Student: The target is the arginine repressor from Lachnospira eligens.

Target sequence: MKTDRHKKILEVIDRYEVGTQEELAKILNDEGYNVTQATVSRDIRELNLSKVSVDGKRTRYATLTKDKPVASDKFLTVLKEGFVSMDMAQNILVIKTAPGMAMAVCAAIDALEWNEIVGSIAGDDTIMCAVRTVNDTLLVMNKIKKLIKNN

Starting minibinder: SYEFRKRLLPMLAFIIGKRIRRMKAAAESGGGVTEEERQRALRVTLLLIEIYPEIKREVEEEEAANQ

Here is the predicted structure of the unmutated complex.
């Protein structure tokens, strides 16, 4: 299953120094995933993996989370600038924004890539997020509250 | 993720364009918004304009690194 394979790739590159696609493919095949180098190449692209320097002479695959992009701070500022209020209707999270800001705020929330949110729609001043469960909706609201209050 | 950031680029371009058109329309009609609202809209729009090339550069660097 693609999702299961992707989780395994992330585990492997975190635990081991994997420097080539051939090495990654071998490890996955030893684990029984039956992948080609083309599949691994596609997985690397989809997972947003990059080669990083180990000691100036060797490279390994890693996620880009190690090099935090400046764009994440700017997205947080967009969220703070546009956010007005939020409330829940069971598993629907409703976010009110400043007029005309819903799409921008929604993009900032999308950039967080939280798995609890199944999807969202933005109008002019309102975002509706479909969340997996009522309890997850409370979790998401608390996470947004912390982002707005901090920094 | 790379696939998300690739999808994000056209979305950001659309949002930026919509923001610019809305600000232009408001200026032509004589407003109807407070100065605080106008400044907030400008700040957000400028942030999106700054974000777009940063995301584009990240996508291009990822494509080059995977070749």
């Amino acid at each position: 299953m693609k999702t299961d394979r992707h989780k395994k790739i992330l585990e492997v590159i975190d635990r081991y120094e994997v420097g080539t696609q051939e090495e990654l493919a071998k490890i996955l095949n030893d684990e029984g995933y039956n992948v080609t180098q083309a599949t691994v190449s596609r997985d690397i692209r989809e997972l947003n993996l990059s080669k990083v320097s180990v000691d100036g002479k060797r490279t390994r695959y890693a996620t880009l989370t190690k090099d935090k992009p400046v764009a994440s701070d700017k997205f947080l500022t967009v969220l703070k600038e546009g956010f007005v209020s939020m409330d829940m209707a069971q598993n629907i999270l409703v976010i009110k924004t400043a007029p005309g800001m819903a799409m921008a705020v929604c993009a900032a929330i999308d950039a967080l890539e939280w798995n609890e949110i199944v999807g969202s729609i933005a109008g002019d001043d309102t975002i509706m997020c479909a969340v997996r469960t009522v309890n997850d909706t409370l979790l998401v609201m608390n996470k947004i509250k912390k982002l707005i209050k901090n920094n | 993720s790379y696939e998300f950031r690739k999808r994000l680029l056209p979305m950001l371009a659309f949002i930026i364009g919509k923001r610019i058109r809305r600000m232009k329309a408001a200026a032509e009609s004589g407003g109807g918004v407070t100065e605080e609202e106008r400044q907030r809209a400008l700040r957000v729009t400028l942030l999106l304009i700054e974000i777009y090339p940063e995301i584009k550069r990240e996508v291009e660097e990822e494509e080059a690194a995977n070749q």

Tutor: All structures and binding effects discussed here are computed, not measured.

Student: What does Ser1→Arg do at the binder's N-terminus?

Tutor: The variant is predicted to bind more weakly than the start. Serine hydrogen-bonds to target Glu113 through both backbone and side chain. Arginine trades those bonds for a salt bridge with target Asp67, apparently a poor exchange even with new salt bridges elsewhere. Ser1 stays.

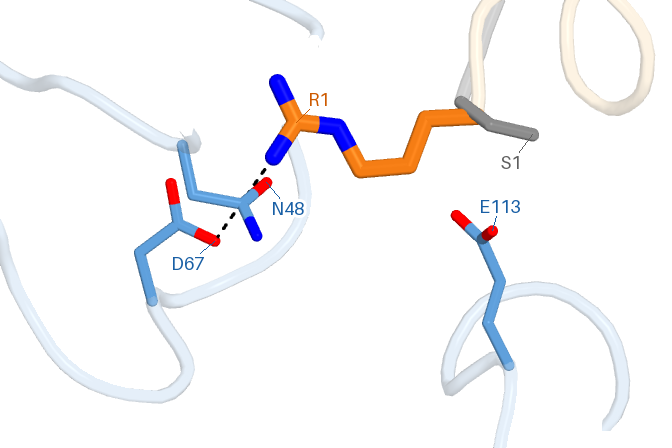
Ser1→Arg, old binder overlaid on the new pose, with the old side chain gray, the new one orange, and target Asn48, Asp67 and Glu113 blue. The close-ups each come from a single predicted structure, whose polar contacts are dashed; some don't hold up in repeat predictions, and the text doesn't count them.

Student: And Leu12→Phe, in helix 1?

Tutor: Predicted binding is far weaker, so leucine remains. It rests against target Phe75, whereas the variant has no reliable bound arrangement. The rigid aromatic ring may not fit there.

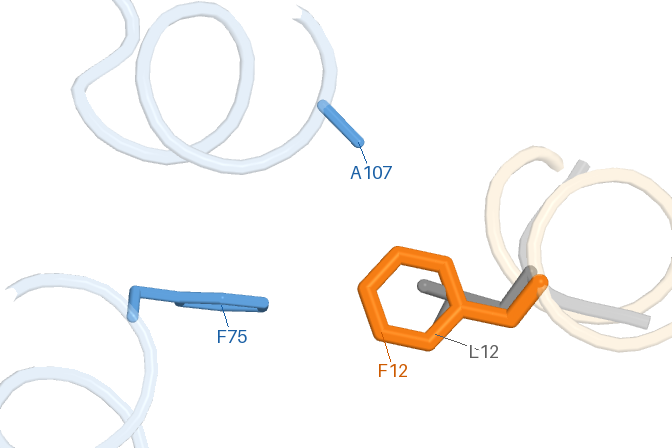
Leu12→Phe beside target Phe75 and Ala107.

Student: What about Ile55→Trp, in helix 2?

Tutor: It is expected to bind more weakly and is dropped. Isoleucine only grazes target Ala71, while tryptophan lies against Ala71 and Phe75. However, binder Leu8 loses Phe75 and binder Glu54 loses its hydrogen bond to Ala71's backbone, suggesting that the bulk disturbs its surroundings.

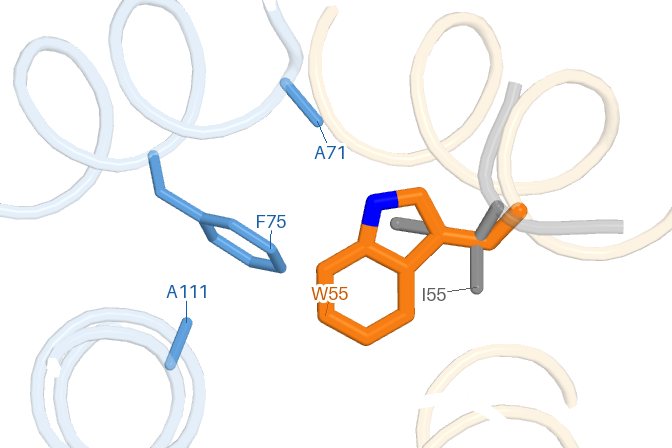
Ile55→Trp, overlaid on the new pose, with target Ala71, Phe75 and Ala111.

Student: How does Ile51→Trp fare, one turn earlier?

Tutor: This variant is predicted to bind far more weakly. Isoleucine nestles against target Lys74 and Phe75, and with tryptophan no convincing complex emerges. The space is probably too tight for a double ring, so Ile51 stays.

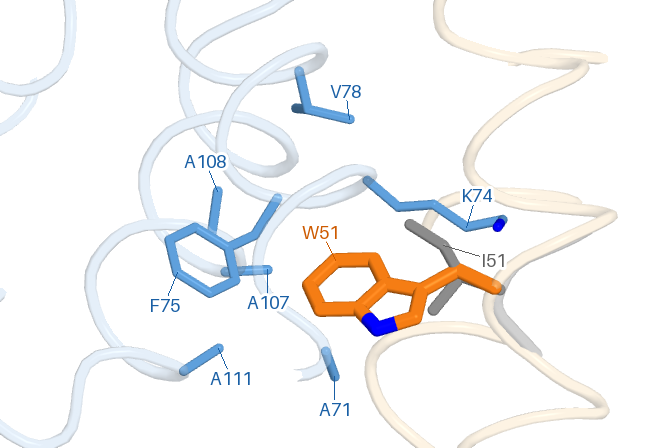
Ile51→Trp amid target residues including Lys74, Phe75 and Val78.

Student: What happens with Arg5→Lys, in helix 1?

Tutor: It is predicted to bind slightly more tightly and becomes the best design so far. Neither positive side chain touches the target consistently, so the contacts don't explain the gain.

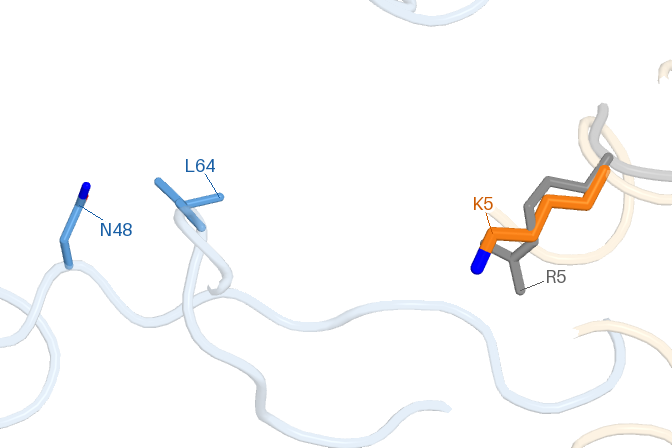
Arg5→Lys with target Asn48 and Leu64.

Student: With Lys5 in place, what does Glu50→Ser do in helix 2?

Tutor: Predicted binding is about the same, and Glu50 is retained. Its salt bridge with target Lys74 becomes a hydrogen bond while packing persists, so a small polar group seems an adequate substitute.

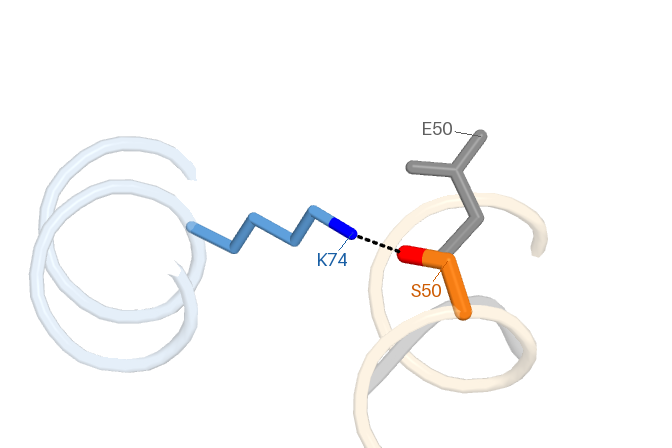
Glu50→Ser beside target Lys74.

Student: And Phe4→Arg, early in helix 1?

Tutor: Modelled binding hardly changes. The ring lies across target Asp110, Ala111 and Glu113. Arginine still touches Glu113 and hydrogen-bonds to Asp110's backbone, perhaps offsetting the lost packing. Phe4 stays.

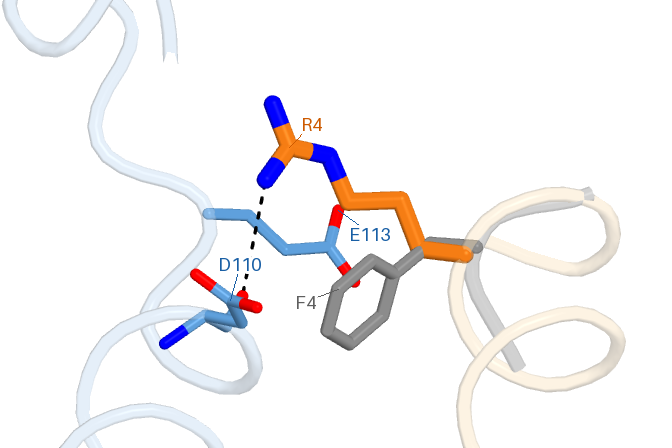
Phe4→Arg, overlaid on the new pose, with target Asp110 and Glu113.

Student: What comes of Ala41→Phe, in helix 2?

Tutor: It is expected to bind about as tightly, so alanine remains. Alanine just brushes target Met101, and phenylalanine reaches target Gly100. But binder Arg22 loses Gly100 and binder Ile15 loses target Ala104, so gains and losses may cancel.

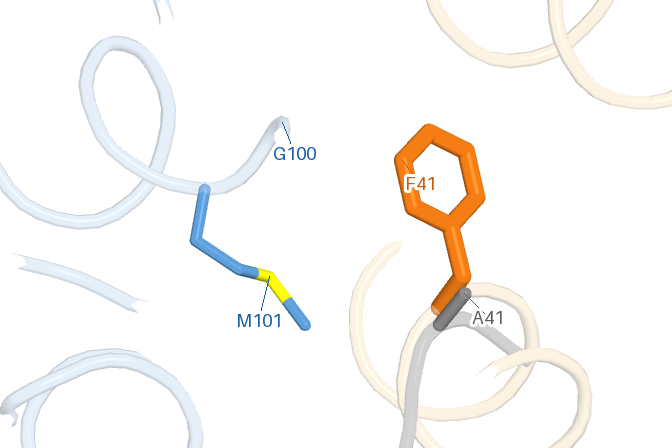
Ala41→Phe with target Gly100 and Met101.

Student: How about Met11→Glu, in helix 1?

Tutor: There is no clear change in predicted binding, and the substitution is left out. Methionine scarcely reaches target Asp110, while glutamate puts a like charge near it. A new salt bridge from binder Arg40 to target Glu81 might compensate for any repulsion.

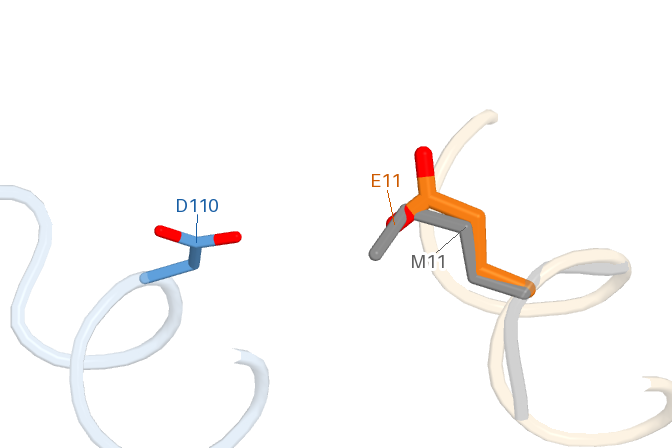
Met11→Glu beside target Asp110.

Student: And Leu12→Met, next door?

Tutor: The prediction is weaker binding, so Leu12 stays. Both side chains touch target Phe75, although binder Arg22 loses target Gly100. Taken with the phenylalanine variant, this suggests that leucine's compact, branched shape matters beyond hydrophobicity alone.

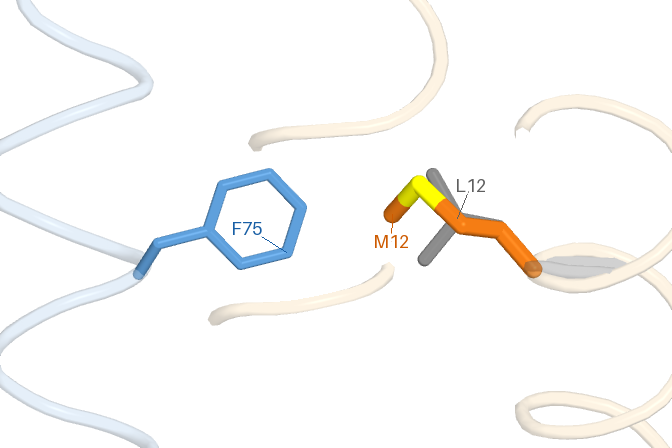
Leu12→Met beside target Phe75.

Student: What does Met11→Arg do?

Tutor: It is predicted to bind more tightly, making it the best design so far. Where methionine made only glancing contact, arginine forms a salt bridge with target Asp110 and rests on target Ala107. Its long chain and positive tip plausibly suit this nonpolar spot beside an acid.

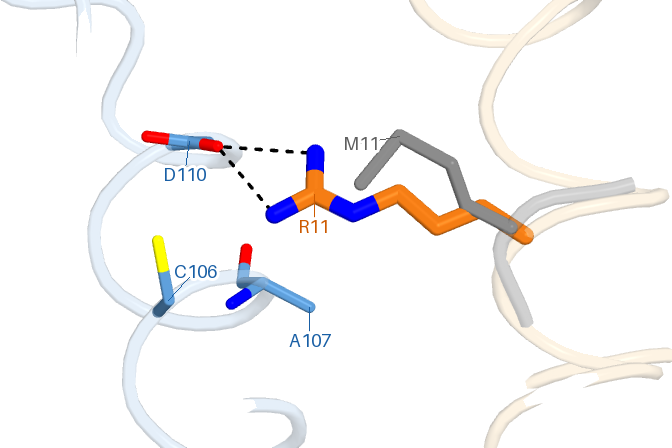
Met11→Arg with target Cys106, Ala107 and Asp110.

Student: Carrying Lys5 and Arg11 forward, what about Leu8→Met in helix 1?

Tutor: Computed binding is essentially unchanged, and Leu8 is kept. Leucine contacts target Phe75, whereas methionine contacts target Ala107. One hydrophobic contact seems to stand in for the other.

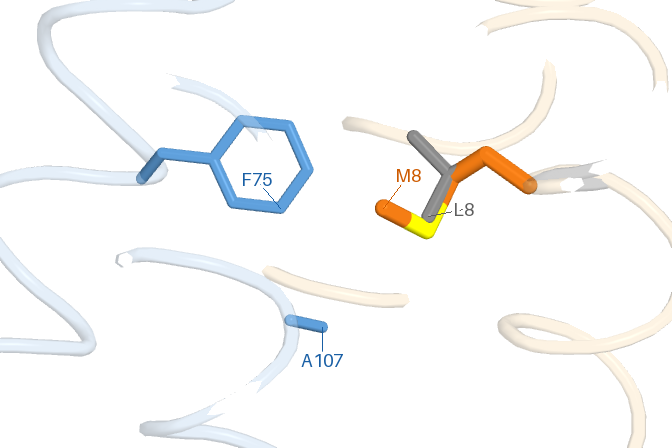
Leu8→Met with target Phe75 and Ala107.

Student: And Arg11→Val?

Tutor: That variant is predicted to bind more weakly, so arginine stays. Short, uncharged valine makes no lasting contact, giving up both the salt bridge to target Asp110 and the packing on Ala107. This supports the idea that reach and positive charge help here.

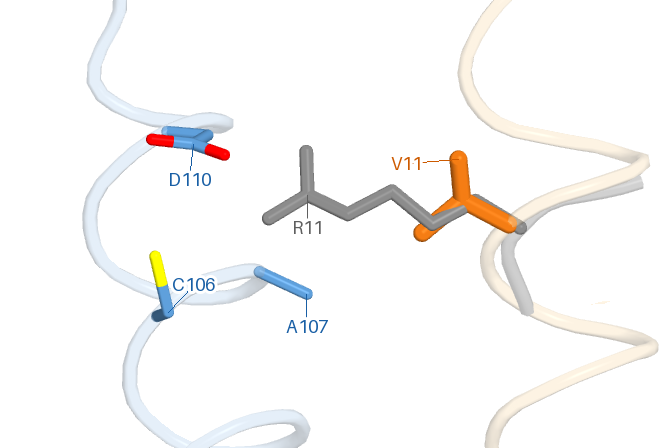
Arg11→Val with target Cys106, Ala107 and Asp110.

Student: How does Glu54→Asp fare in helix 2?

Tutor: Predicted binding holds level, and Glu54 remains. The shorter aspartate no longer touches target Val70 and Ala71 but preserves the salt bridge with Lys74. Charge may therefore matter more than length.

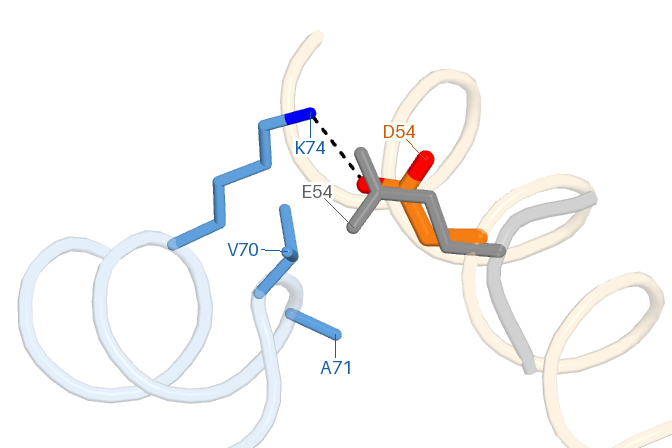
Glu54→Asp with target Val70, Ala71 and Lys74.

Student: What about Glu58→Ala, a turn farther along?

Tutor: It is expected to bind slightly more tightly and is now the best design so far. Alanine gives up glutamate's hydrogen bond to the backbone of target Val70 but still sits against that residue, which binder Ile55 now touches too. A small nonpolar group may suit this valine, although binder Glu54 loses Val70 and binder Leu12 loses target Phe75.

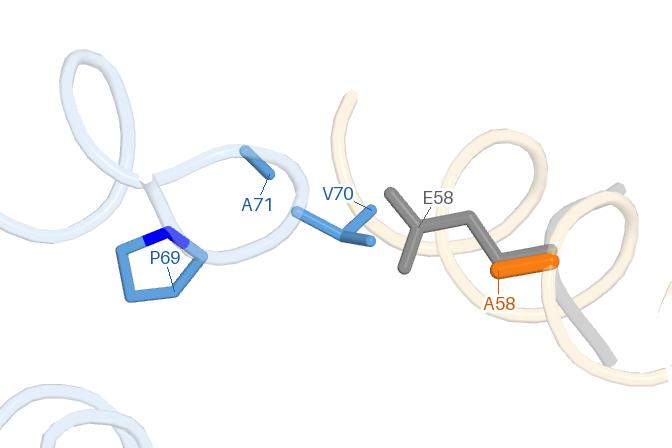
Glu58→Ala with target Pro69, Val70 and Ala71.

Student: And Val44→Glu, also in helix 2?

Tutor: Binding is predicted to be far weaker, so valine stays. It lies against target Glu81 and Met101, and the variant cannot be placed on the target with confidence. Partly burying a negative charge beside Glu81 would probably be costly.

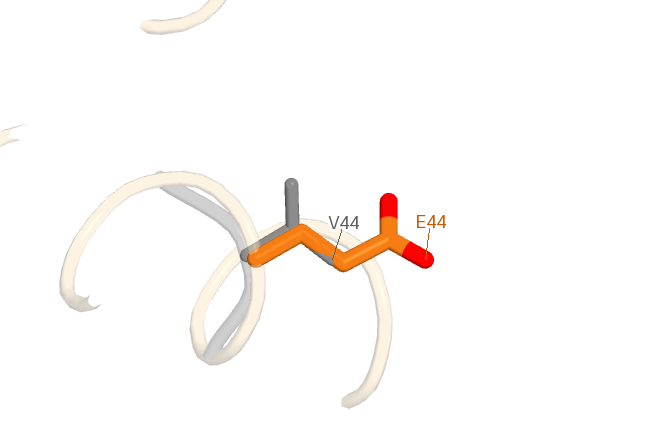
Val44→Glu, overlaid on the new pose, with no target residue near enough to draw.

Student: Which design is best overall?

Tutor: The one combining Arg5→Lys, Met11→Arg and Glu58→Ala, which is predicted to bind far more tightly than the start.

Its sequence: SYEFKKRLLPRLAFIIGKRIRRMKAAAESGGGVTEEERQRALRVTLLLIEIYPEIKRAVEEEEAANQ

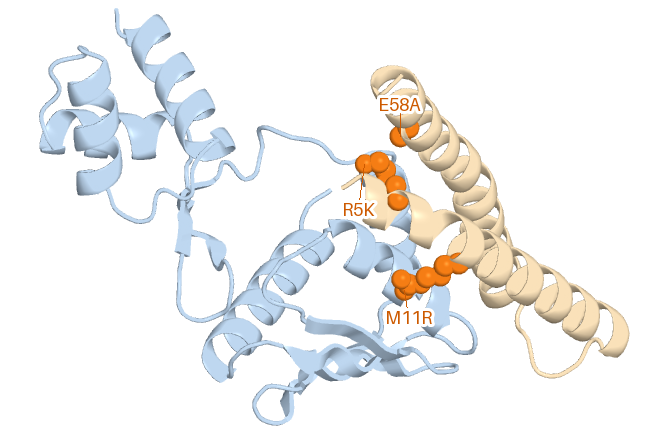
The final complex, with the target pale blue, the binder pale orange, and side chains differing from the start as orange spheres.

Student: So what does this target want from a binder?

Tutor: The predictions favor closely fitting nonpolar side chains on both helices. In helix 1, Leu8 meets target Phe75, Phe14 and Ile15 cover target Met103, and position 12 prefers leucine. In helix 2, Val44 meets target Met101, Leu47 target Val78, Ile51 target Phe75, and Ile55 and a small Ala58 target Val70.

Around these, they favor complementary polar groups: Arg11 for target Asp110, Ser1 for target Glu113, and an acid at 54 for target Lys74. Binder Arg22 also pairs with target Asp124, and binder Arg40 and Arg43 with target Glu81, though no variant tests those arginines.

Binder positions 4, 8, 41 and 50 tolerate the substitutions tried. The predictions argue against tryptophan at 51 or 55, phenylalanine or methionine at 12, arginine at 1, valine at 11, and glutamate at 44.